The target was a bacterial thiol reductase thioredoxin.

Target sequence: MNMKPTVEIDEANFETEVLRSSQPVLVEFATGWSLPSMMLDGALDEIAAEFVDRLKVATVKLDRSPNLGLWYGIRCIPTMLYFVDGEVSIGIFGTTSKEAILSQLKPAISSRHMPEPNLINMTSTTKPQSYAP

Starting minibinder: MLYVKLVKENGIYILELRDDNDEVITEVFNRGLNIPDSLYARIELMTIYLKAMGLSEKTIKRIKRQMEELIEEVIEEELQ

Folding the sequences together gives this model.
Amino acid sequence: MNMKPTVEIDEANFETEVLRSSQPVLVEFATGWSLPSMMLDGALDEIAAEFVDRLKVATVKLDRSPNLGLWYGIRCIPTMLYFVDGEVSIGIFGTTSKEAILSQLKPAISSRHMPEPNLINMTSTTKPQSYAP
Amino acid sequence: MLYVKLVKENGIYILELRDDNDEVITEVFNRGLNIPDSLYARIELMTIYLKAMGLSEKTIKRIKRQMEELIEEVIEEELQ
């Protein structure tokens, strides 16, 4: 049985697999053997399998790719960053449950419609510019 | 000279790397877990970053020793 629904990321494939992904990417930043990171692995595998058509789950091993940790300011392991169109949308810090992860992601996952309009095909919208000074 | 401090905020132990002006350069922590493996994970992440910053092996060894002493003291206190 092929049991690898998650993608391992390093500096060589980060741009292709995360920044240029057509799907949102939930990226775990962890070390390869720490107990807090290992406790999360089961939850991430379940999420990857359950949402295979709607998001990608990936991991960064900070012992192998420390500059990715420095670039994104990772101070806590594990940390998960949810990337949408190459930008960080949601950060989830520390060991947590599958339910807690999904609770934080559900607004973004449930948005099957493009929540941010495509500027190329957008109809003009006019909003009041009254600002409280 | 760079050095490390261990502080506790809201039940969470934080390792701080500080410079000669006592300013925090970077910090590492782990939310929700204060067991020995989690405490040692803070040392692991800080060590990873010390190496990535290009610090000398001598400096890394000194700071790592400081972190180990701080963390081992906490583990001893928590196990009593």

All structures and outcomes here were computed, and none was measured in an experiment.

## Candidate 1

With aspartate in place of Glu44, asparagine in place of Tyr49 and lysine in place of Glu69, the binder was expected to bind far more weakly than the starting design. No reliable complex emerged. Binder Glu44 had hydrogen-bonded to target Thr31 and Trp33, while Tyr49 had lain against target Gly69, Leu70 and Ile74, a patch that asparagine was perhaps too small to cover.

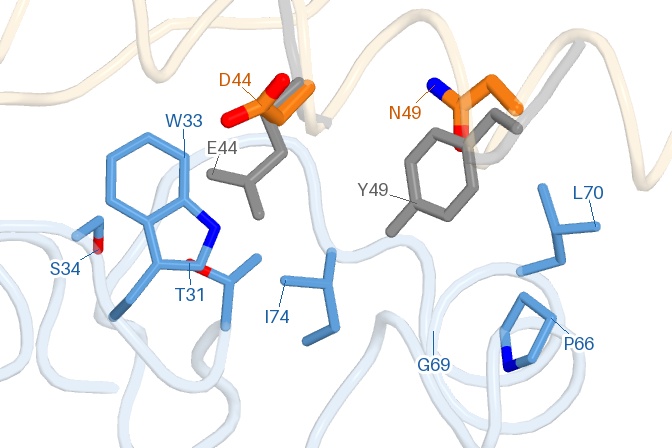
Asparagine in place of Tyr49 and aspartate in place of Glu44, overlaid on the earlier pose, with old side chains gray, new ones orange and target residues, including Trp33 and Ile74, blue. Only one of the repeated predictions is pictured each time, with dashes for its possible hydrogen bonds; some don't hold up in repeat predictions, and the text doesn't count them.

## Candidate 2

Given aspartate in place of Glu27, valine in place of Phe29 and leucine in place of Ala41, the binder was predicted to bind about equally well. Its Asp27 kept the salt bridge to target Arg75, and Val29 kept the backbone hydrogen bond to that residue. Valine lost contact with target Cys76, while leucine reached target Pro36. The starting design stayed.

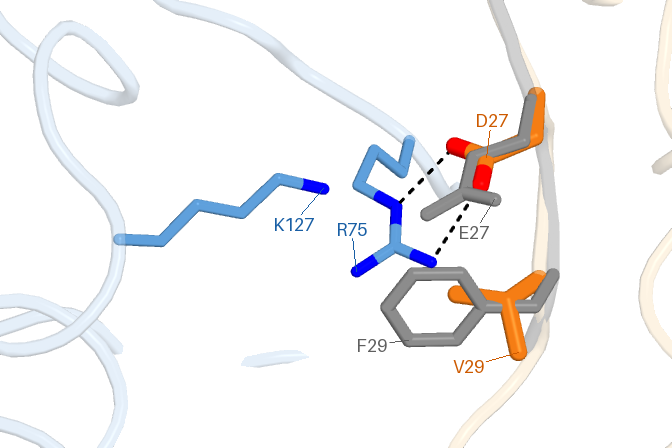
Valine in place of Phe29 and aspartate in place of Glu27 near target Arg75, with the old binder overlaid on the new pose.

## Candidate 3

Once the binder had glycine in place of Arg31, lysine in place of Asp37 and serine in place of Ala41, the modelled interaction weakened. Its placement became uncertain. Binder Ala41 had rested on target Ile77, which may suit serine less well, but the other two residues had only grazed the target, leaving the cause unclear.

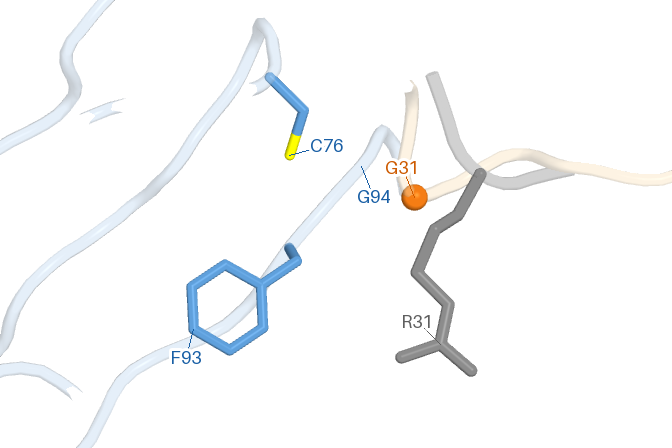
Glycine in place of Arg31, with target Cys76, Phe93 and Gly94.

## Candidate 4

Aspartate in place of Glu27, leucine in place of Asp37 and serine in place of Glu44 decreased predicted affinity. There was no dependable pose to inspect. Since binder Asp27 had been tolerated in candidate 2, suspicion fell on the other substitutions, including removal of the glutamate that had bonded to target Thr31 and Trp33.

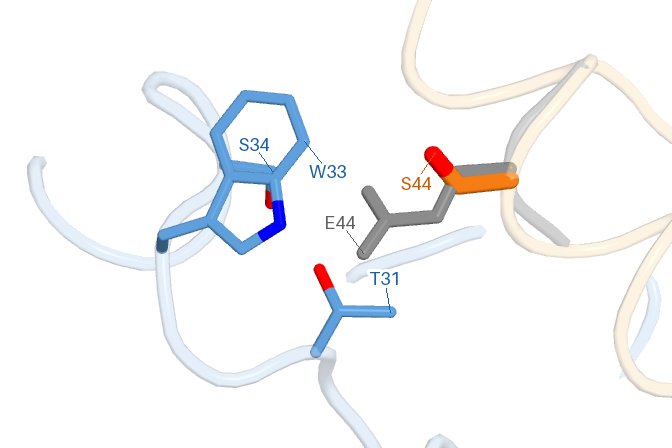
Serine in place of Glu44, overlaid on the earlier pose beside target Thr31, Trp33 and Ser34.

## Candidate 5

For lysine in place of Leu2, alanine in place of Arg42 and aspartate in place of Glu44, the prediction was much stronger binding. The binder's shorter Asp44 kept its hydrogen bond and packing with target Trp33 but let go of Thr31. Binder Leu45 gained contact with target Cys76, and binder Asn30 lost its bond to the target's Ile77 backbone.

These contacts did not readily explain so large a gain. Binder positions 2 and 42 had no steady target contact before or after, though they might have influenced the fold. This became the best design so far, and all three substitutions were carried forward.

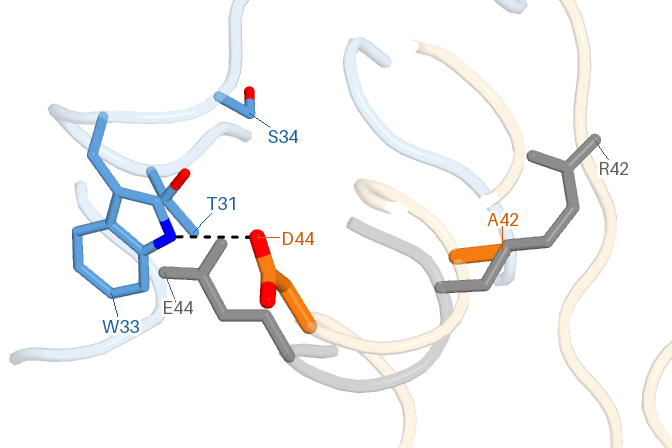
Aspartate in place of Glu44 and alanine in place of Arg42, with target Thr31, Trp33 and Ser34.

## Candidate 6

A variant with histidine in place of Leu45, leucine in place of Ile48 and valine in place of Tyr49 was expected to bind far more weakly than the best design so far. It could not be placed confidently. Binder Leu45 had covered target Ile74 through Ile77, and Ile48 had met target Leu62, Asp63 and Pro66. Reshaping this largely hydrophobic helix face probably spoiled its fit.

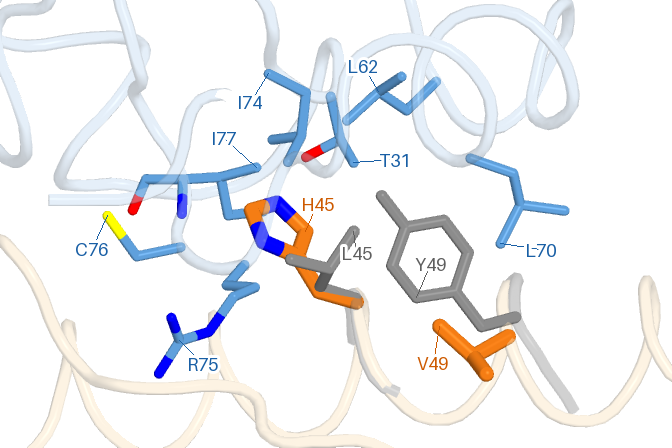
Valine in place of Tyr49 and histidine in place of Leu45, overlaid on the earlier pose near target Leu70, Ile74 and Ile77.

## Candidate 7

With aspartate in place of both Glu27 and Ala41, and alanine in place of Asp44, the binder was predicted to bind about as well. The salt bridge to target Arg75 survived, and binder Asp41 still touched target Ile77. Alanine gave up the contacts with target Trp33, suggesting that they were dispensable. These substitutions were not kept.

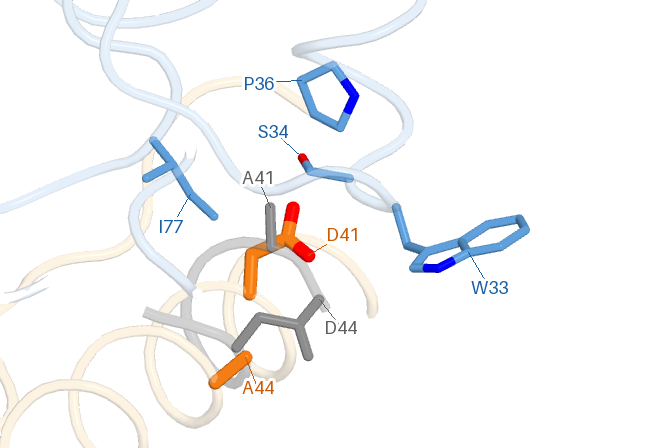
Aspartate in place of Ala41 and alanine in place of Asp44, with target Trp33, Pro36 and Ile77.

## Candidate 8

With lysine in place of Arg31, serine in place of Gly32 and histidine in place of Asp44, the computed interaction was undermined. The binder shifted, and its Lys31 lacked arginine's contacts with target Phe93 and Gly94. Binder His44 packed against target Thr31 and Trp33 without a hydrogen bond, while binder Ala41 left target Ile77. New contacts elsewhere apparently did not compensate.

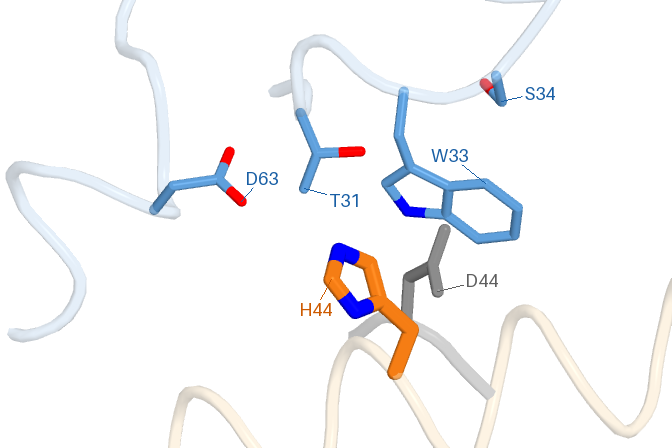
Histidine in place of Asp44, with target Thr31, Trp33 and Asp63.

## Candidate 9

Phenylalanine in place of Arg31, leucine in place of Tyr49 and tyrosine in place of Ala52 sharply decreased predicted affinity. Binder Phe31 retained arginine's packing partners, and Tyr52 added a hydrogen bond to target Asn67. Leucine, however, lacked a hydroxyl and lost Tyr49's bonds to the target backbone at Gly69 and Ile74, a plausible source of the drop.

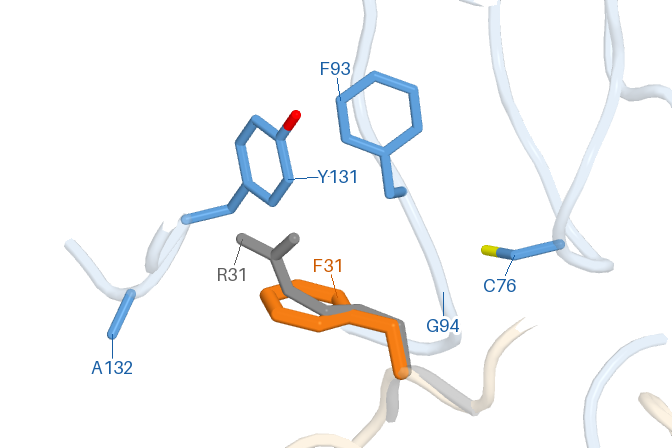
Phenylalanine in place of Arg31 near target Phe93 and Gly94, with the old binder overlaid on the new pose.

## Candidate 10

For alanine in place of Glu27, asparagine in place of Arg31 and methionine in place of Ile48, the prediction was much weaker binding. No trustworthy arrangement was found. Alanine could not form the salt bridge to target Arg75, and the other substitutions may have disturbed packing around target Phe93 and Leu62.

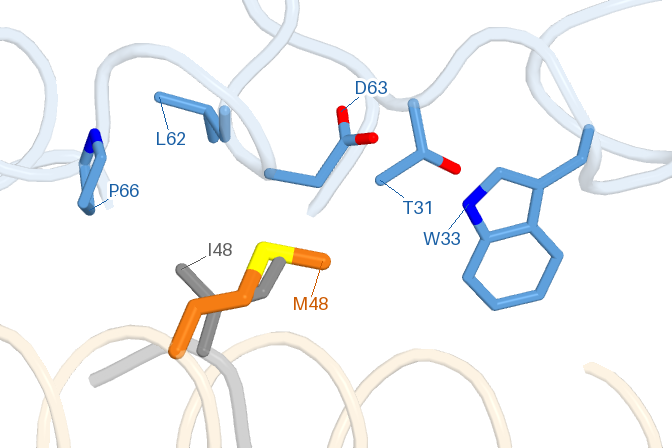
Methionine in place of Ile48, with target Leu62, Asp63 and Pro66.

## Candidate 11

A binder carrying glutamine in place of Glu27, valine in place of Ser38 and methionine in place of Tyr49 was expected to hold the target far more loosely. Its pose was unresolved. Glutamine removed the charge facing target Arg75, and methionine removed the hydroxyl facing the target backbone. Either loss could have mattered.

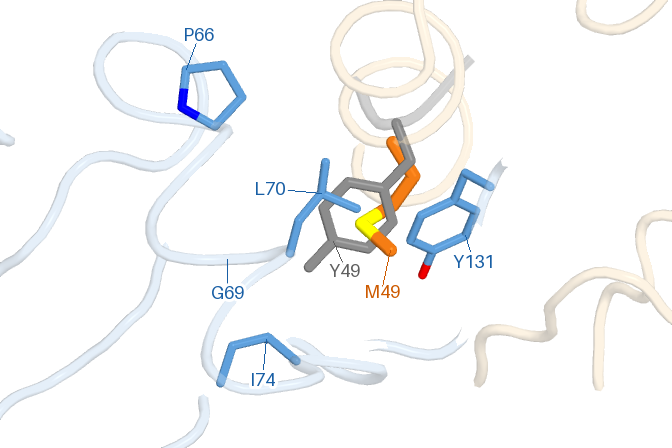
Methionine in place of Tyr49, with target Gly69, Leu70 and Ile74.

## Candidate 12

Given alanine in place of Glu27, methionine in place of Val28 and asparagine in place of Asp37, the binder was predicted to bind far worse. Its Ala27 touched target Tyr131 instead of pairing with Arg75, although Met28 still leaned on that arginine. Binder Asn37 only brushed target Leu35 and Pro36, where aspartate had packed. The missing salt bridge seemed the likeliest cause.

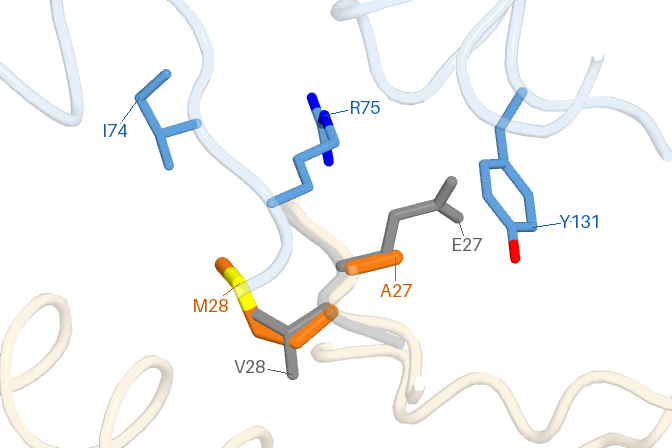
Alanine in place of Glu27 and methionine in place of Val28 near target Arg75 and Tyr131, with the old binder overlaid on the new pose.

## Candidate 13

Once the binder had glutamate in place of both Phe29 and Asp37, and isoleucine in place of Ala41, the modelled interaction strengthened. Binder Glu29 kept the backbone hydrogen bond with target Arg75 and gave it a second salt bridge, while losing contact with target Cys76. Binder Glu37 touched target Pro36, and Ile41 set a larger hydrophobic group against target Pro36 and Ile77.

Both charge pairing and fuller packing may have helped. All three substitutions were carried forward in the new best design so far.

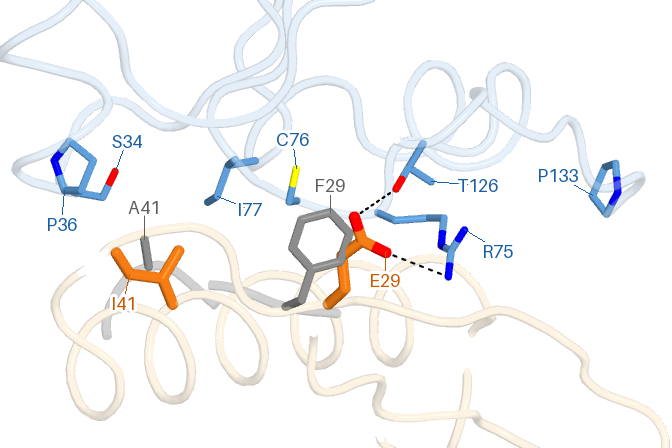
Glutamate in place of Phe29 and isoleucine in place of Ala41, with target Pro36, Arg75 and Ile77.

## Candidate 14

Glutamine in place of Val28, isoleucine in place of Arg31 and phenylalanine in place of Tyr49 greatly reduced predicted affinity. Binder Gln28 gained a hydrogen bond to the target's Ile74 backbone, and Ile31 still met target Cys76 and Phe93. Phenylalanine occupied tyrosine's patch but lost both bonds to target Gly69 and Ile74, suggesting that a ring alone was insufficient.

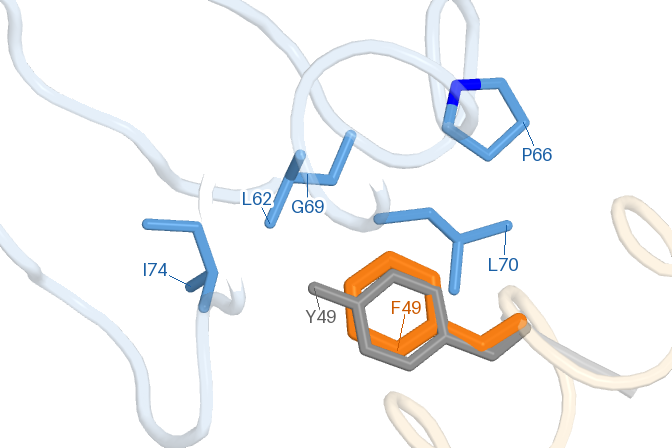
Phenylalanine in place of Tyr49, with target Pro66, Gly69, Leu70 and Ile74.

## Candidate 15

For phenylalanine in place of both Ile25 and Glu37, and tyrosine in place of Arg31, the prediction was weaker binding. Neither phenylalanine steadily touched the target, so binder position 37 lost target Pro36, though binder Leu33 picked it up. Binder Tyr31 added contact with target Gly94. These exchanges offered no clear explanation.

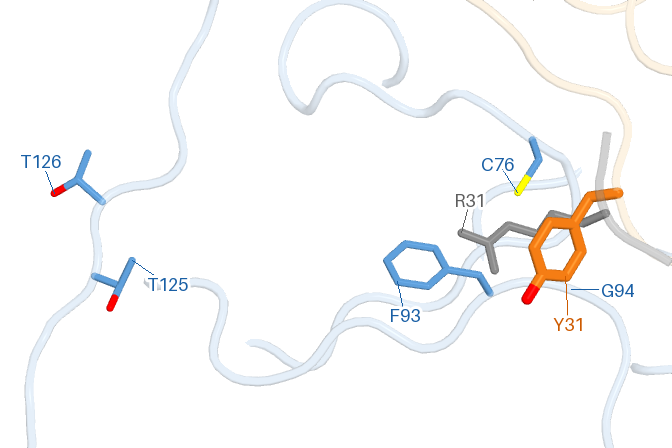
Tyrosine in place of Arg31, with target Cys76, Phe93 and Gly94.

## Candidate 16

With leucine in place of Glu27, tryptophan in place of Tyr49 and aspartate in place of Met53, the binder was expected to bind far more weakly. Leucine touched target Arg75 without pairing with its charge. Tryptophan packed broadly and bonded to the target's Ile74 backbone but lost the bond to Gly69, while aspartate made no steady contact. Extra bulk apparently could not offset the lost polar interactions.

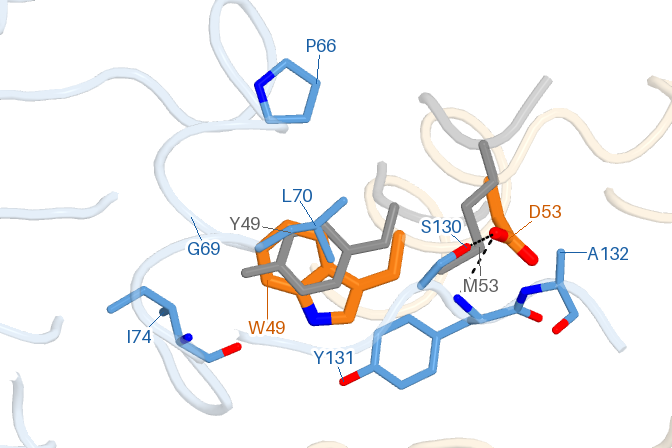
Tryptophan in place of Tyr49 and aspartate in place of Met53, with target Gly69, Leu70 and Ile74.

## What the predictions favored

Candidate 13 was the best overall, with far better predicted binding than the start. It combined Lys2, Ala42 and Asp44 from candidate 5 with Glu29, Glu37 and Ile41.

Final sequence: MKYVKLVKENGIYILELRDDNDEVITEVENRGLNIPESLYIAIDLMTIYLKAMGLSEKTIKRIKRQMEELIEEVIEEELQ

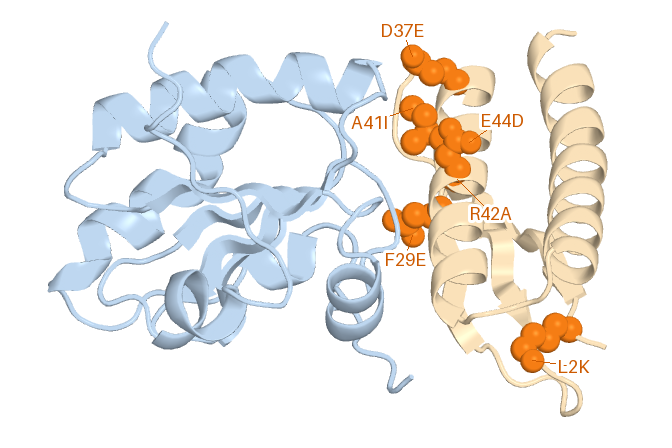
The final complex, with the target pale blue, the binder pale orange and side chains that differ from the start as orange spheres.

Because substitutions always came in groups, preferences at single positions remained inferences. On the binder's third strand, the predictions favored acidic residues at 27 and 29 around target Arg75, with a backbone hydrogen bond from 29. On its first helix, they favored aliphatic residues at 41, 45 and 48 against target Pro36, Ile77 and Leu62, with alanine at 52 beside target Pro66. They most consistently favored tyrosine at 49, whose ring packed on target Leu70 while its hydroxyl could bond to the target backbone.

Binder position 44 appeared more forgiving. The changes to avoid were neutralizing position 27 or replacing Tyr49, which always accompanied large predicted losses, and replacing Arg31 beside target Cys76 and Phe93, which accompanied a predicted loss every time.